The target is a DM13 domain-containing protein from Alphaproteobacteria.

Target sequence: MAATTFSITSAHAGGSVSKGSFEGRSDHITTGNVEIKKASDGSYIVILADNFSLDGAPDPKLAFGKDGVDKSTIFAPLKSKTGKQEYSLPASINPANFNEIYVWCEKFDVPLGVASLK

Starting minibinder sequence: DPDELFPRFYRAWRAAGGRPREASRWVRRNRRAMARVLRREGLSRREVREFLADLRSAFAAMA

The two are predicted to dock like this:
């Protein structure tokens, strides 16, 4: 029987998880849920749910933002336009510093979708 | 600035009322005008051909 680890929880700090739902941008249809979880090794994982869908675009990437995209946080090409996907965040990105996640078209420098994280 | 040419053409097309799924047709209809802009930006004839091919490929991915 594995030992249960206790996680410290603060009502004001929030948990290690945030989530949101995509809304389309730039006349694209981008839908579906997104969640950020903390893995057992302390790294963060971005999870696009099985209902994720992007109608199409060249060069879609994932990035974070706070009242607008932060292009220095582009961290991965989108693996698929639809369906469940997981991404490990590089250690340089702390998702607590951001309140938005973007599907970003790097080639055309425009947002394809945005999810507010709460 | 050559690094901003793709966004510039995208913005011009959107300002003309274009929708994402129609972008490839817009490139075809405006090829000569875009080539003139690219040549003024300093691209060689070969570089213009390569740029427009890449742009069309990127627009086709919007379908």
């Amino acid at each position: 029987m594995a030992a249960t680890t206790f996680s410290i929880t603060s009502a004001h700090a929030g948990g290690s998880v945030s989530k949101g739902s995509f809304e389309g941008r730039s006349d694209h249809i981008t839908t579906g849920n997104v969640e950020i979880k903390k893995a057992s090794d302390g790294s963060y994982i971005v999870i696009l749910a099985d209902n994720f869908s992007l109608d199409g675009a060249p060069d879609p990437k994932l990035a974070f933002g706070k009242d607008g995209v932060d292009k220095s946080t582009i961290f991965a090409p989108l693996k698929s336009k639809t369906g469940k996907q997981e991404y490990s965040l590089p250690a340089s990105i702390n998702p607590a510093n951001f309140n938005e996640i973007y599907v970003w078209c790097e080639k055309f420098d425009v947002p394809l979708g945005v999810a507010s994280l709460k | 600035d050559p690094d901003e040419l793709f966004p510039r053409f995208y913005r011009a097309w959107r300002a003309a009322g274009g929708r994402p799924r129609e972008a490839s047709r817009w490139v075809r209809r405006n090829r000569r005008a875009m080539a003139r802009v690219l040549r003024r930006e300093g691209l060689s004839r070969r570089e213009v051909r390569e740029f427009l091919a890449d742009l069309r490929s990127a627009f086709a991915a919007m379908a």

All structures and outcomes described here are computed predictions, untested by experiment.

Against the target, the binder mutant F6→Y is predicted to perform far better than the starting design. In helix 1, tyrosine rests against target K107 and F108 just as phenylalanine does, while binder D54 gains a salt bridge to K107. The added hydroxyl may favor this pairing indirectly while the ring preserves the packing. The mutant becomes the reference, the best design so far, on which further replacements are made.

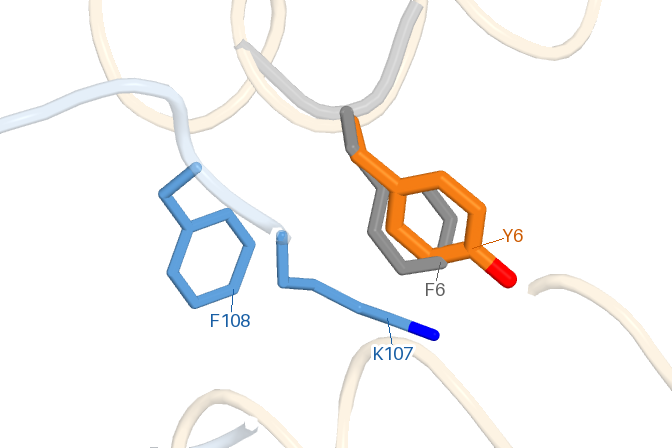
F6→Y beside target K107 and F108, with the old side chain in gray, the new one in orange and target residues in blue. In every panel, a dashed line is a polar contact in that particular model; the description keeps to bonds found in a majority of the models.

The predicted effect of D54→P on affinity is strongly detrimental. In the reference, this helix 3 aspartate pairs with target K107, whereas the mutant cannot be placed reliably on the target. Proline removes the negative charge and lacks the backbone amide hydrogen that helices use, so either change could be responsible. D54 is retained.

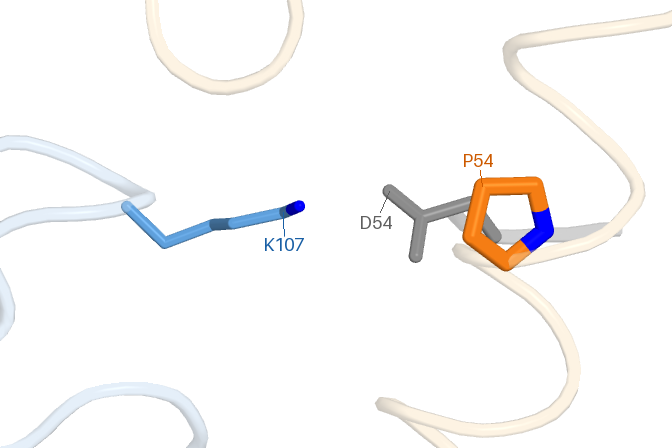
D54→P with target K107, the mutant overlaid on the reference pose.

With Y10→W, modelled binding deteriorates relative to the reference. Y10 in helix 1 lies against target F108 and V110, but tryptophan keeps only the F108 contact. The larger indole apparently fits this surface less well despite its greater hydrophobic area, and tyrosine stays.

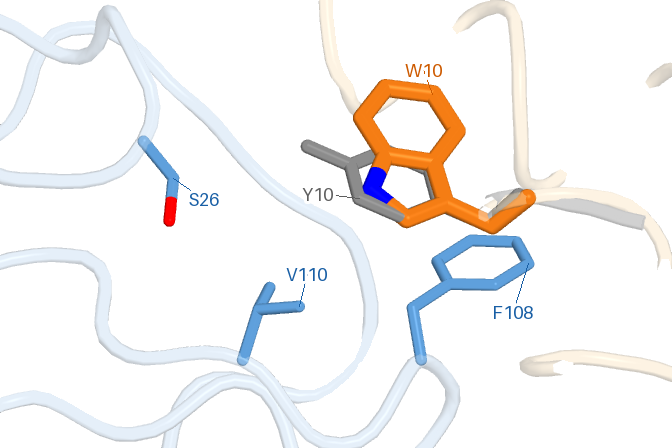
Y10→W with target S26, F108 and V110.

Once A58→P is made, the binder is expected to grip the target far more loosely than the reference does. Binder A58 in helix 3 nestles among target P58, K107 and F108, and no dependable binding arrangement emerges with proline in its place. Although compact, proline probably distorts the helix where it approaches these target loops. The replacement is dropped.

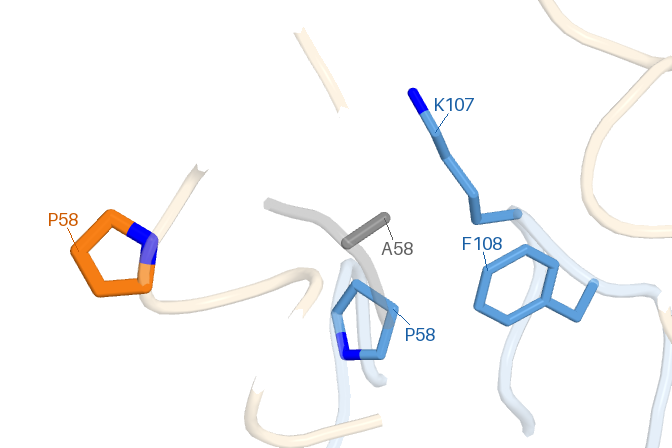
A58→P superimposed on the reference pose, with target P58, K107 and F108.

The Y10→F mutant is predicted to perform far worse against the target than the reference, and is set aside. Phenylalanine still touches target F108 and V110, so the contacts do not explain the loss. Because the side chains differ only by a hydroxyl, that group appears to matter, although it has no identified hydrogen-bond partner in the reference.

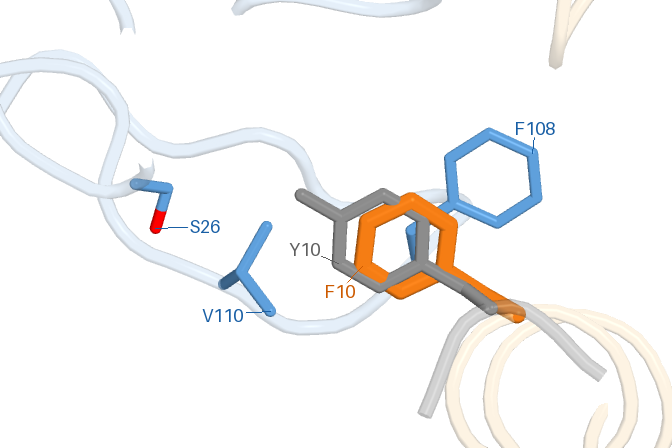
Y10→F with target S26, F108 and V110.

For Y10→I, the computed effect on affinity is severely detrimental. The tyrosine contacts with target F108 and V110 give way to an uncertain placement of the whole binder. Isoleucine is shorter, branched and lacks both ring and hydroxyl. Together with the tryptophan and phenylalanine mutants, this suggests that hydrophobicity alone cannot substitute for Y10, which is kept.

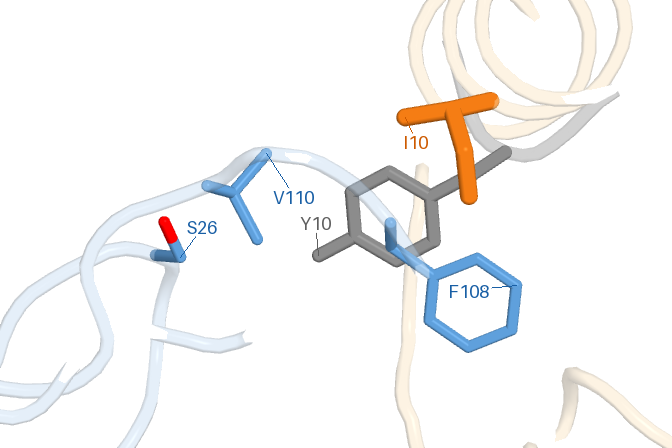
Y10→I laid onto the reference pose, with target S26, F108 and V110.

With R14→G, predicted binding deteriorates sharply relative to the reference. R14 in helix 1 forms a salt bridge with target D27, while the glycine mutant has no well-defined bound position. Glycine offers nothing to the carboxylate and also tends to loosen helices, and both effects may contribute. The reference is unchanged.

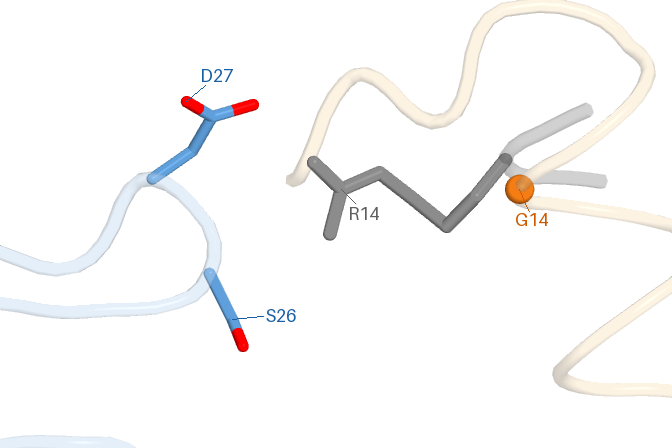
R14→G overlaid on the reference pose, with target S26 and D27.

After A58→I, the binder is expected to hold the target much more loosely than the reference does. The alanine methyl fits against target P58, K107 and F108, but the isoleucine complex is too uncertain for contacts to be assigned. A side chain that branches next to the backbone probably needs more room than this site provides. Alanine remains.

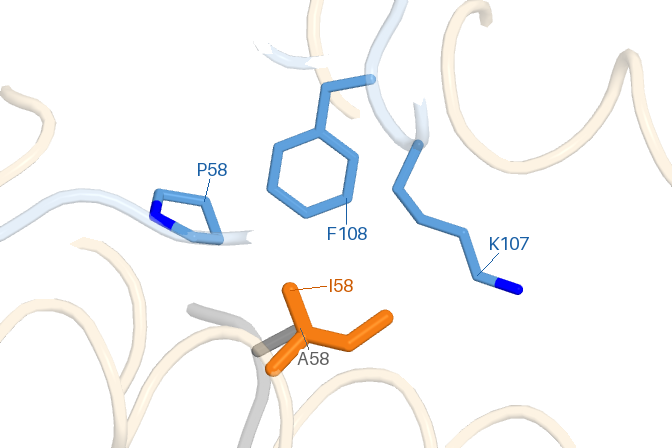
A58→I with target P58, K107 and F108.

Against the target, the R31→P mutant is computed to perform far worse than the reference. Binder R31 lies in helix 2 and has no persistent contact with the target, yet its replacement leaves the binding mode unresolved. Proline plausibly disrupts the fold that holds helices 1 and 3 in position. It is not carried forward.

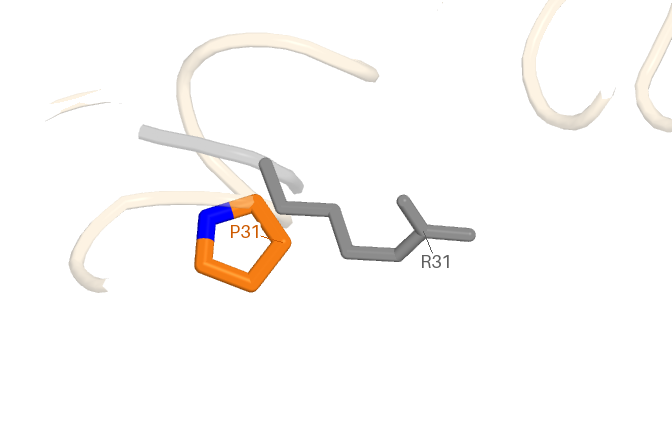
R31→P laid onto the reference pose, with no target residue near enough to be drawn.

The expected effect of A58→R on affinity is detrimental. Arginine keeps the contacts with target K107 and F108 and hydrogen-bonds to the K107 backbone, but it loses target P58 and the binder shifts. Binder Y10 now hydrogen-bonds to target H28 and touches target P58, while binder R14 trades its salt bridge with target D27 for a hydrogen bond to that residue's backbone. Binder Y6 also leaves target K107, and binder P7 leaves target F108. The flexible side chain seems to be accommodated only at the expense of the original fit, so A58 stays.

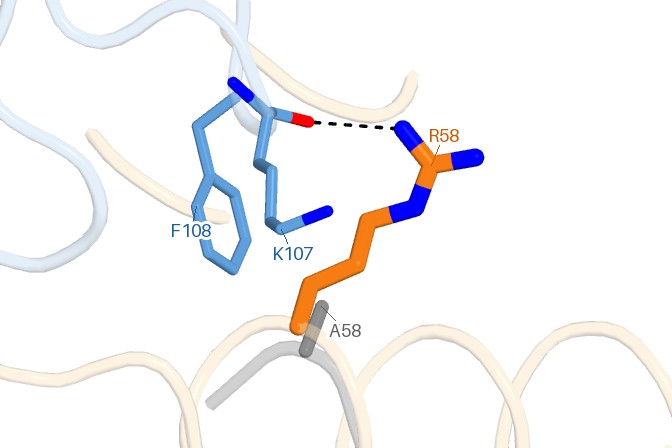
A58→R with target K107 and F108, the reference binder overlaid on the new pose.

For L55→F, modelled binding deteriorates greatly relative to the reference. Binder L55 in helix 3 sits against target F108, and the mutant yields no trustworthy bound structure. Although aromatic rings can pack well together, the larger, rigid phenylalanine may crowd the other binder residues around F108. Leucine is retained.

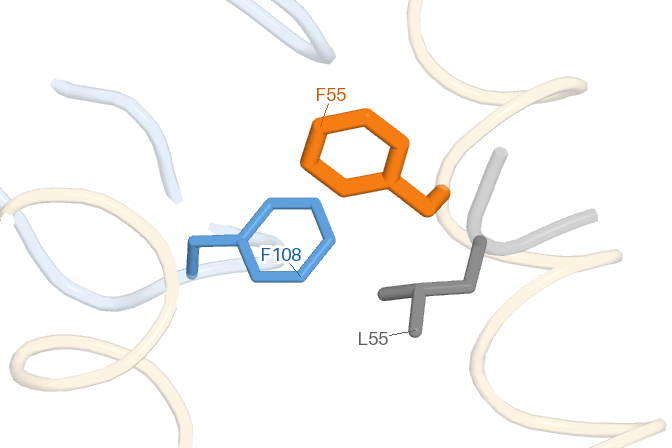
L55→F with target F108.

Once F59→L is made, the binder is predicted to grip the target more tightly than the reference does. Both side chains reach target F108 from helix 3, so the contacts alone do not account for the gain. The smaller leucine may settle more easily against the ring while keeping the site hydrophobic. This mutant becomes the reference.

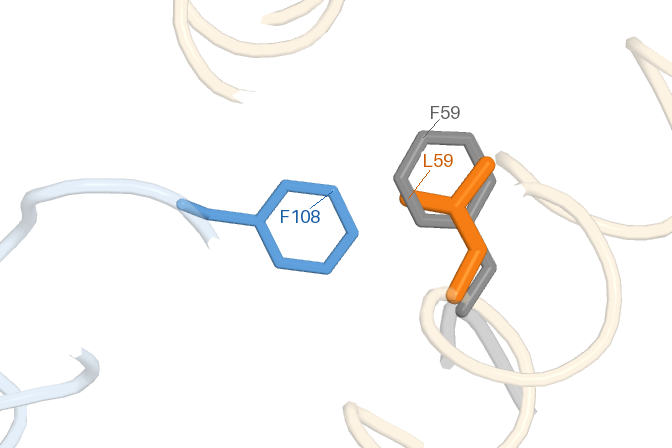
F59→L with target F108.

Against the target, the R14→K mutant is predicted to perform better than the reference. In the current reference, arginine both pairs with target D27 and hydrogen-bonds to the backbone of target S26. Lysine keeps only the salt bridge, and binder P20 also loses its contact with D27. These losses do not explain the improvement, but comparison with glycine suggests that the positive charge is the feature to preserve. K14 is carried into the new reference.

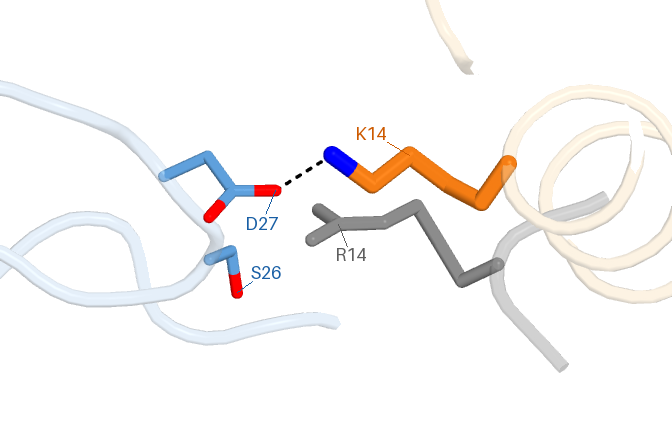
R14→K with target S26 and D27.

The modelled effect of Y6→Q on affinity is highly detrimental. Tyrosine lies against target K107 and F108, whereas glutamine leaves the binder without a reliable placement. Glutamine can form hydrogen bonds but lacks the broad ring shared by tyrosine and phenylalanine. The advantage of tyrosine therefore seems to depend on ring and hydroxyl together, and Y6 is kept.

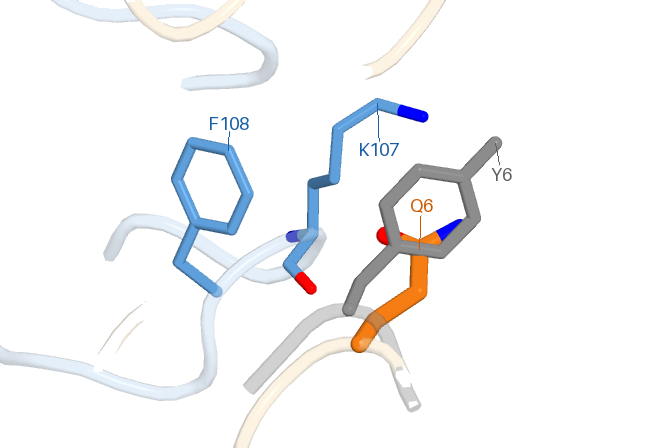
Y6→Q superimposed on the reference pose, with target K107 and F108.

With M62→L, computed binding deteriorates steeply relative to the reference. Near the end of helix 3, methionine reaches target H28, A57, P58 and F108, linking separate loops, while the leucine complex is poorly defined. Leucine is similarly hydrophobic but shorter and branched, and probably cannot follow the same path between these residues. Methionine stays.

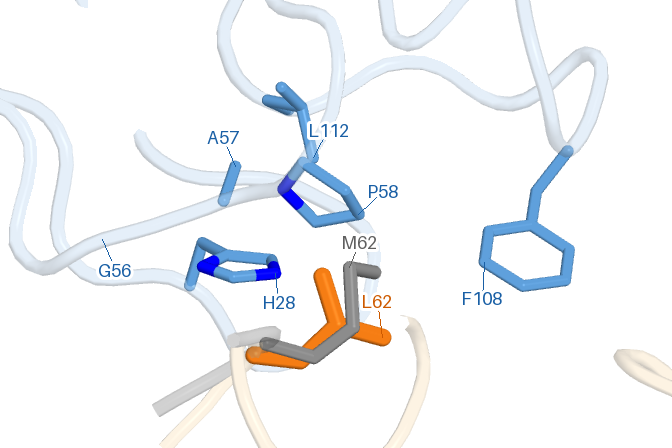
M62→L with target H28, G56, A57, P58, F108 and L112.

After A63→R, the binder is expected to hold the target about as tightly as the reference does. The C-terminal alanine only grazes target D55 and G56. Arginine leans against D55 but shows no salt bridge despite the complementary charge, perhaps because the chain end is mobile. The reference keeps A63.

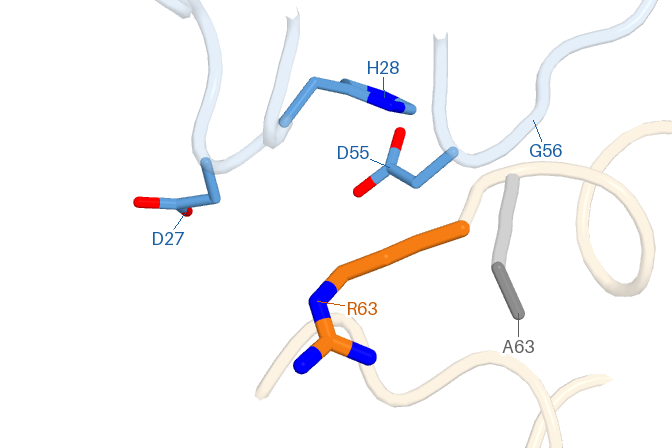
A63→R with target D27, H28, D55 and G56.

The Y10→F mutant, now made in a binder carrying L59 and K14, is again predicted to perform far worse than the reference. As before, either ring contacts target F108 and V110, leaving the loss unexplained by packing partners. The repeated result strengthens the inference that the hydroxyl matters, and Y10 remains.

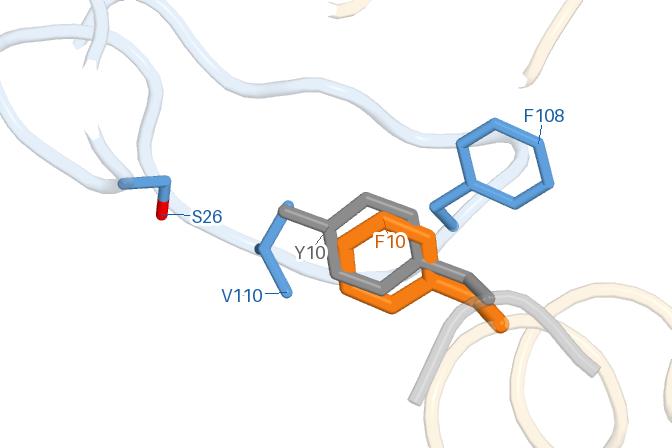
Y10→F shown beside target S26, F108 and V110.

For A58→Y, the predicted effect on affinity is strongly detrimental. Where alanine fits closely against target P58, K107 and F108, tyrosine gives no credible docked arrangement. As with isoleucine and arginine, excess bulk probably prevents helix 3 from seating as it does in the reference. The replacement is discarded.

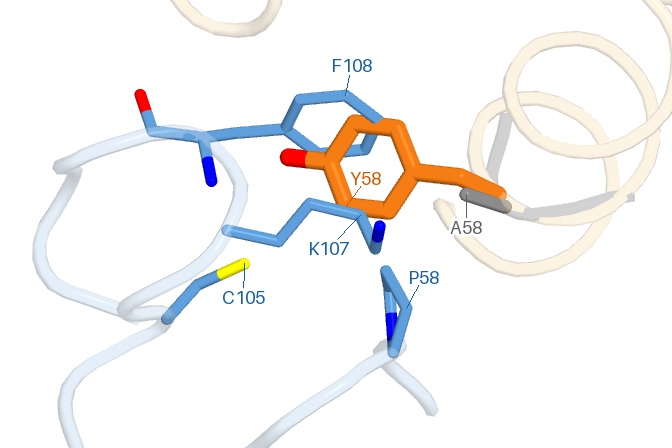
A58→Y overlaid on the reference pose, with target P58, C105, K107 and F108.

With P7→W, expected binding deteriorates severely relative to the reference. P7 in helix 1 touches target F108 and D109, and the position of the tryptophan mutant on the target is uncertain. The indole may be too large for this close approach, or proline may set a local helix shape that orients binder Y6 and Y10. P7 is retained.

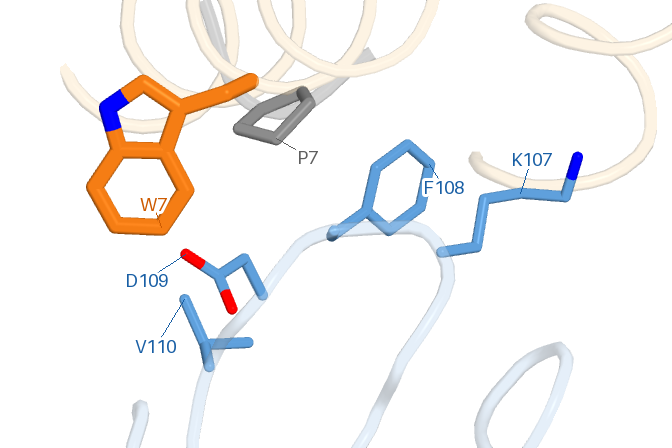
P7→W laid onto the reference pose, with target K107, F108, D109 and V110.

The best design overall combines F6→Y, R14→K and F59→L. It is predicted to bind far better than the starting design, and its interface is modelled with confidence.

Final sequence: DPDELYPRFYRAWKAAGGRPREASRWVRRNRRAMARVLRREGLSRREVREFLADLRSALAAMA

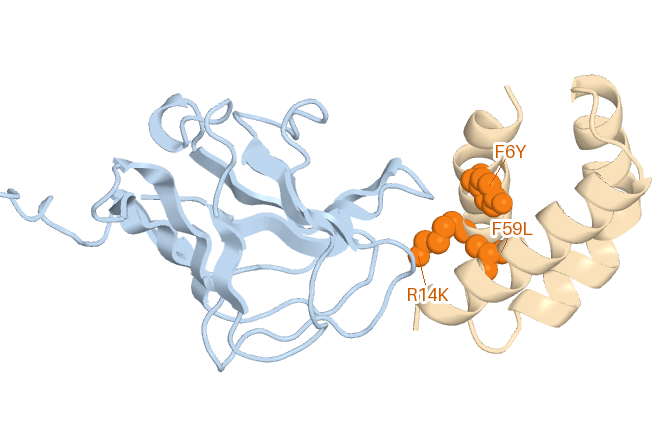
The whole final complex, with the target in pale blue, the binder in pale orange and side chains that differ from the start as orange spheres.

The predictions favor a binder that surrounds target F108 with closely fitted side chains: Y6, P7 and Y10 from helix 1, and L55, A58, L59 and M62 from helix 3. Polar interactions flank this cluster. Binder K14 pairs with target D27, binder D54 pairs with target K107, and the backbone of binder A61 hydrogen-bonds to that of target A57.

Among the residues compared, the models prefer tyrosine at binder positions 6 and 10, compact proline at 7, leucine over phenylalanine at 55 and 59, small alanine at 58 and flexible, unbranched methionine at 62. They also favor a negative charge at 54 and a positive charge at 14, with lysine ahead of arginine. Position 63 accepts arginine without predicted benefit.

The changes to avoid, on these predictions, are added bulk around target F108, loss of either tyrosine hydroxyl or either salt bridge, and new prolines in helices 2 and 3, even away from the interface. Close fit appears to matter more than additional contacts, since a replacement can add hydrogen bonds yet weaken predicted binding, or give one up and strengthen it.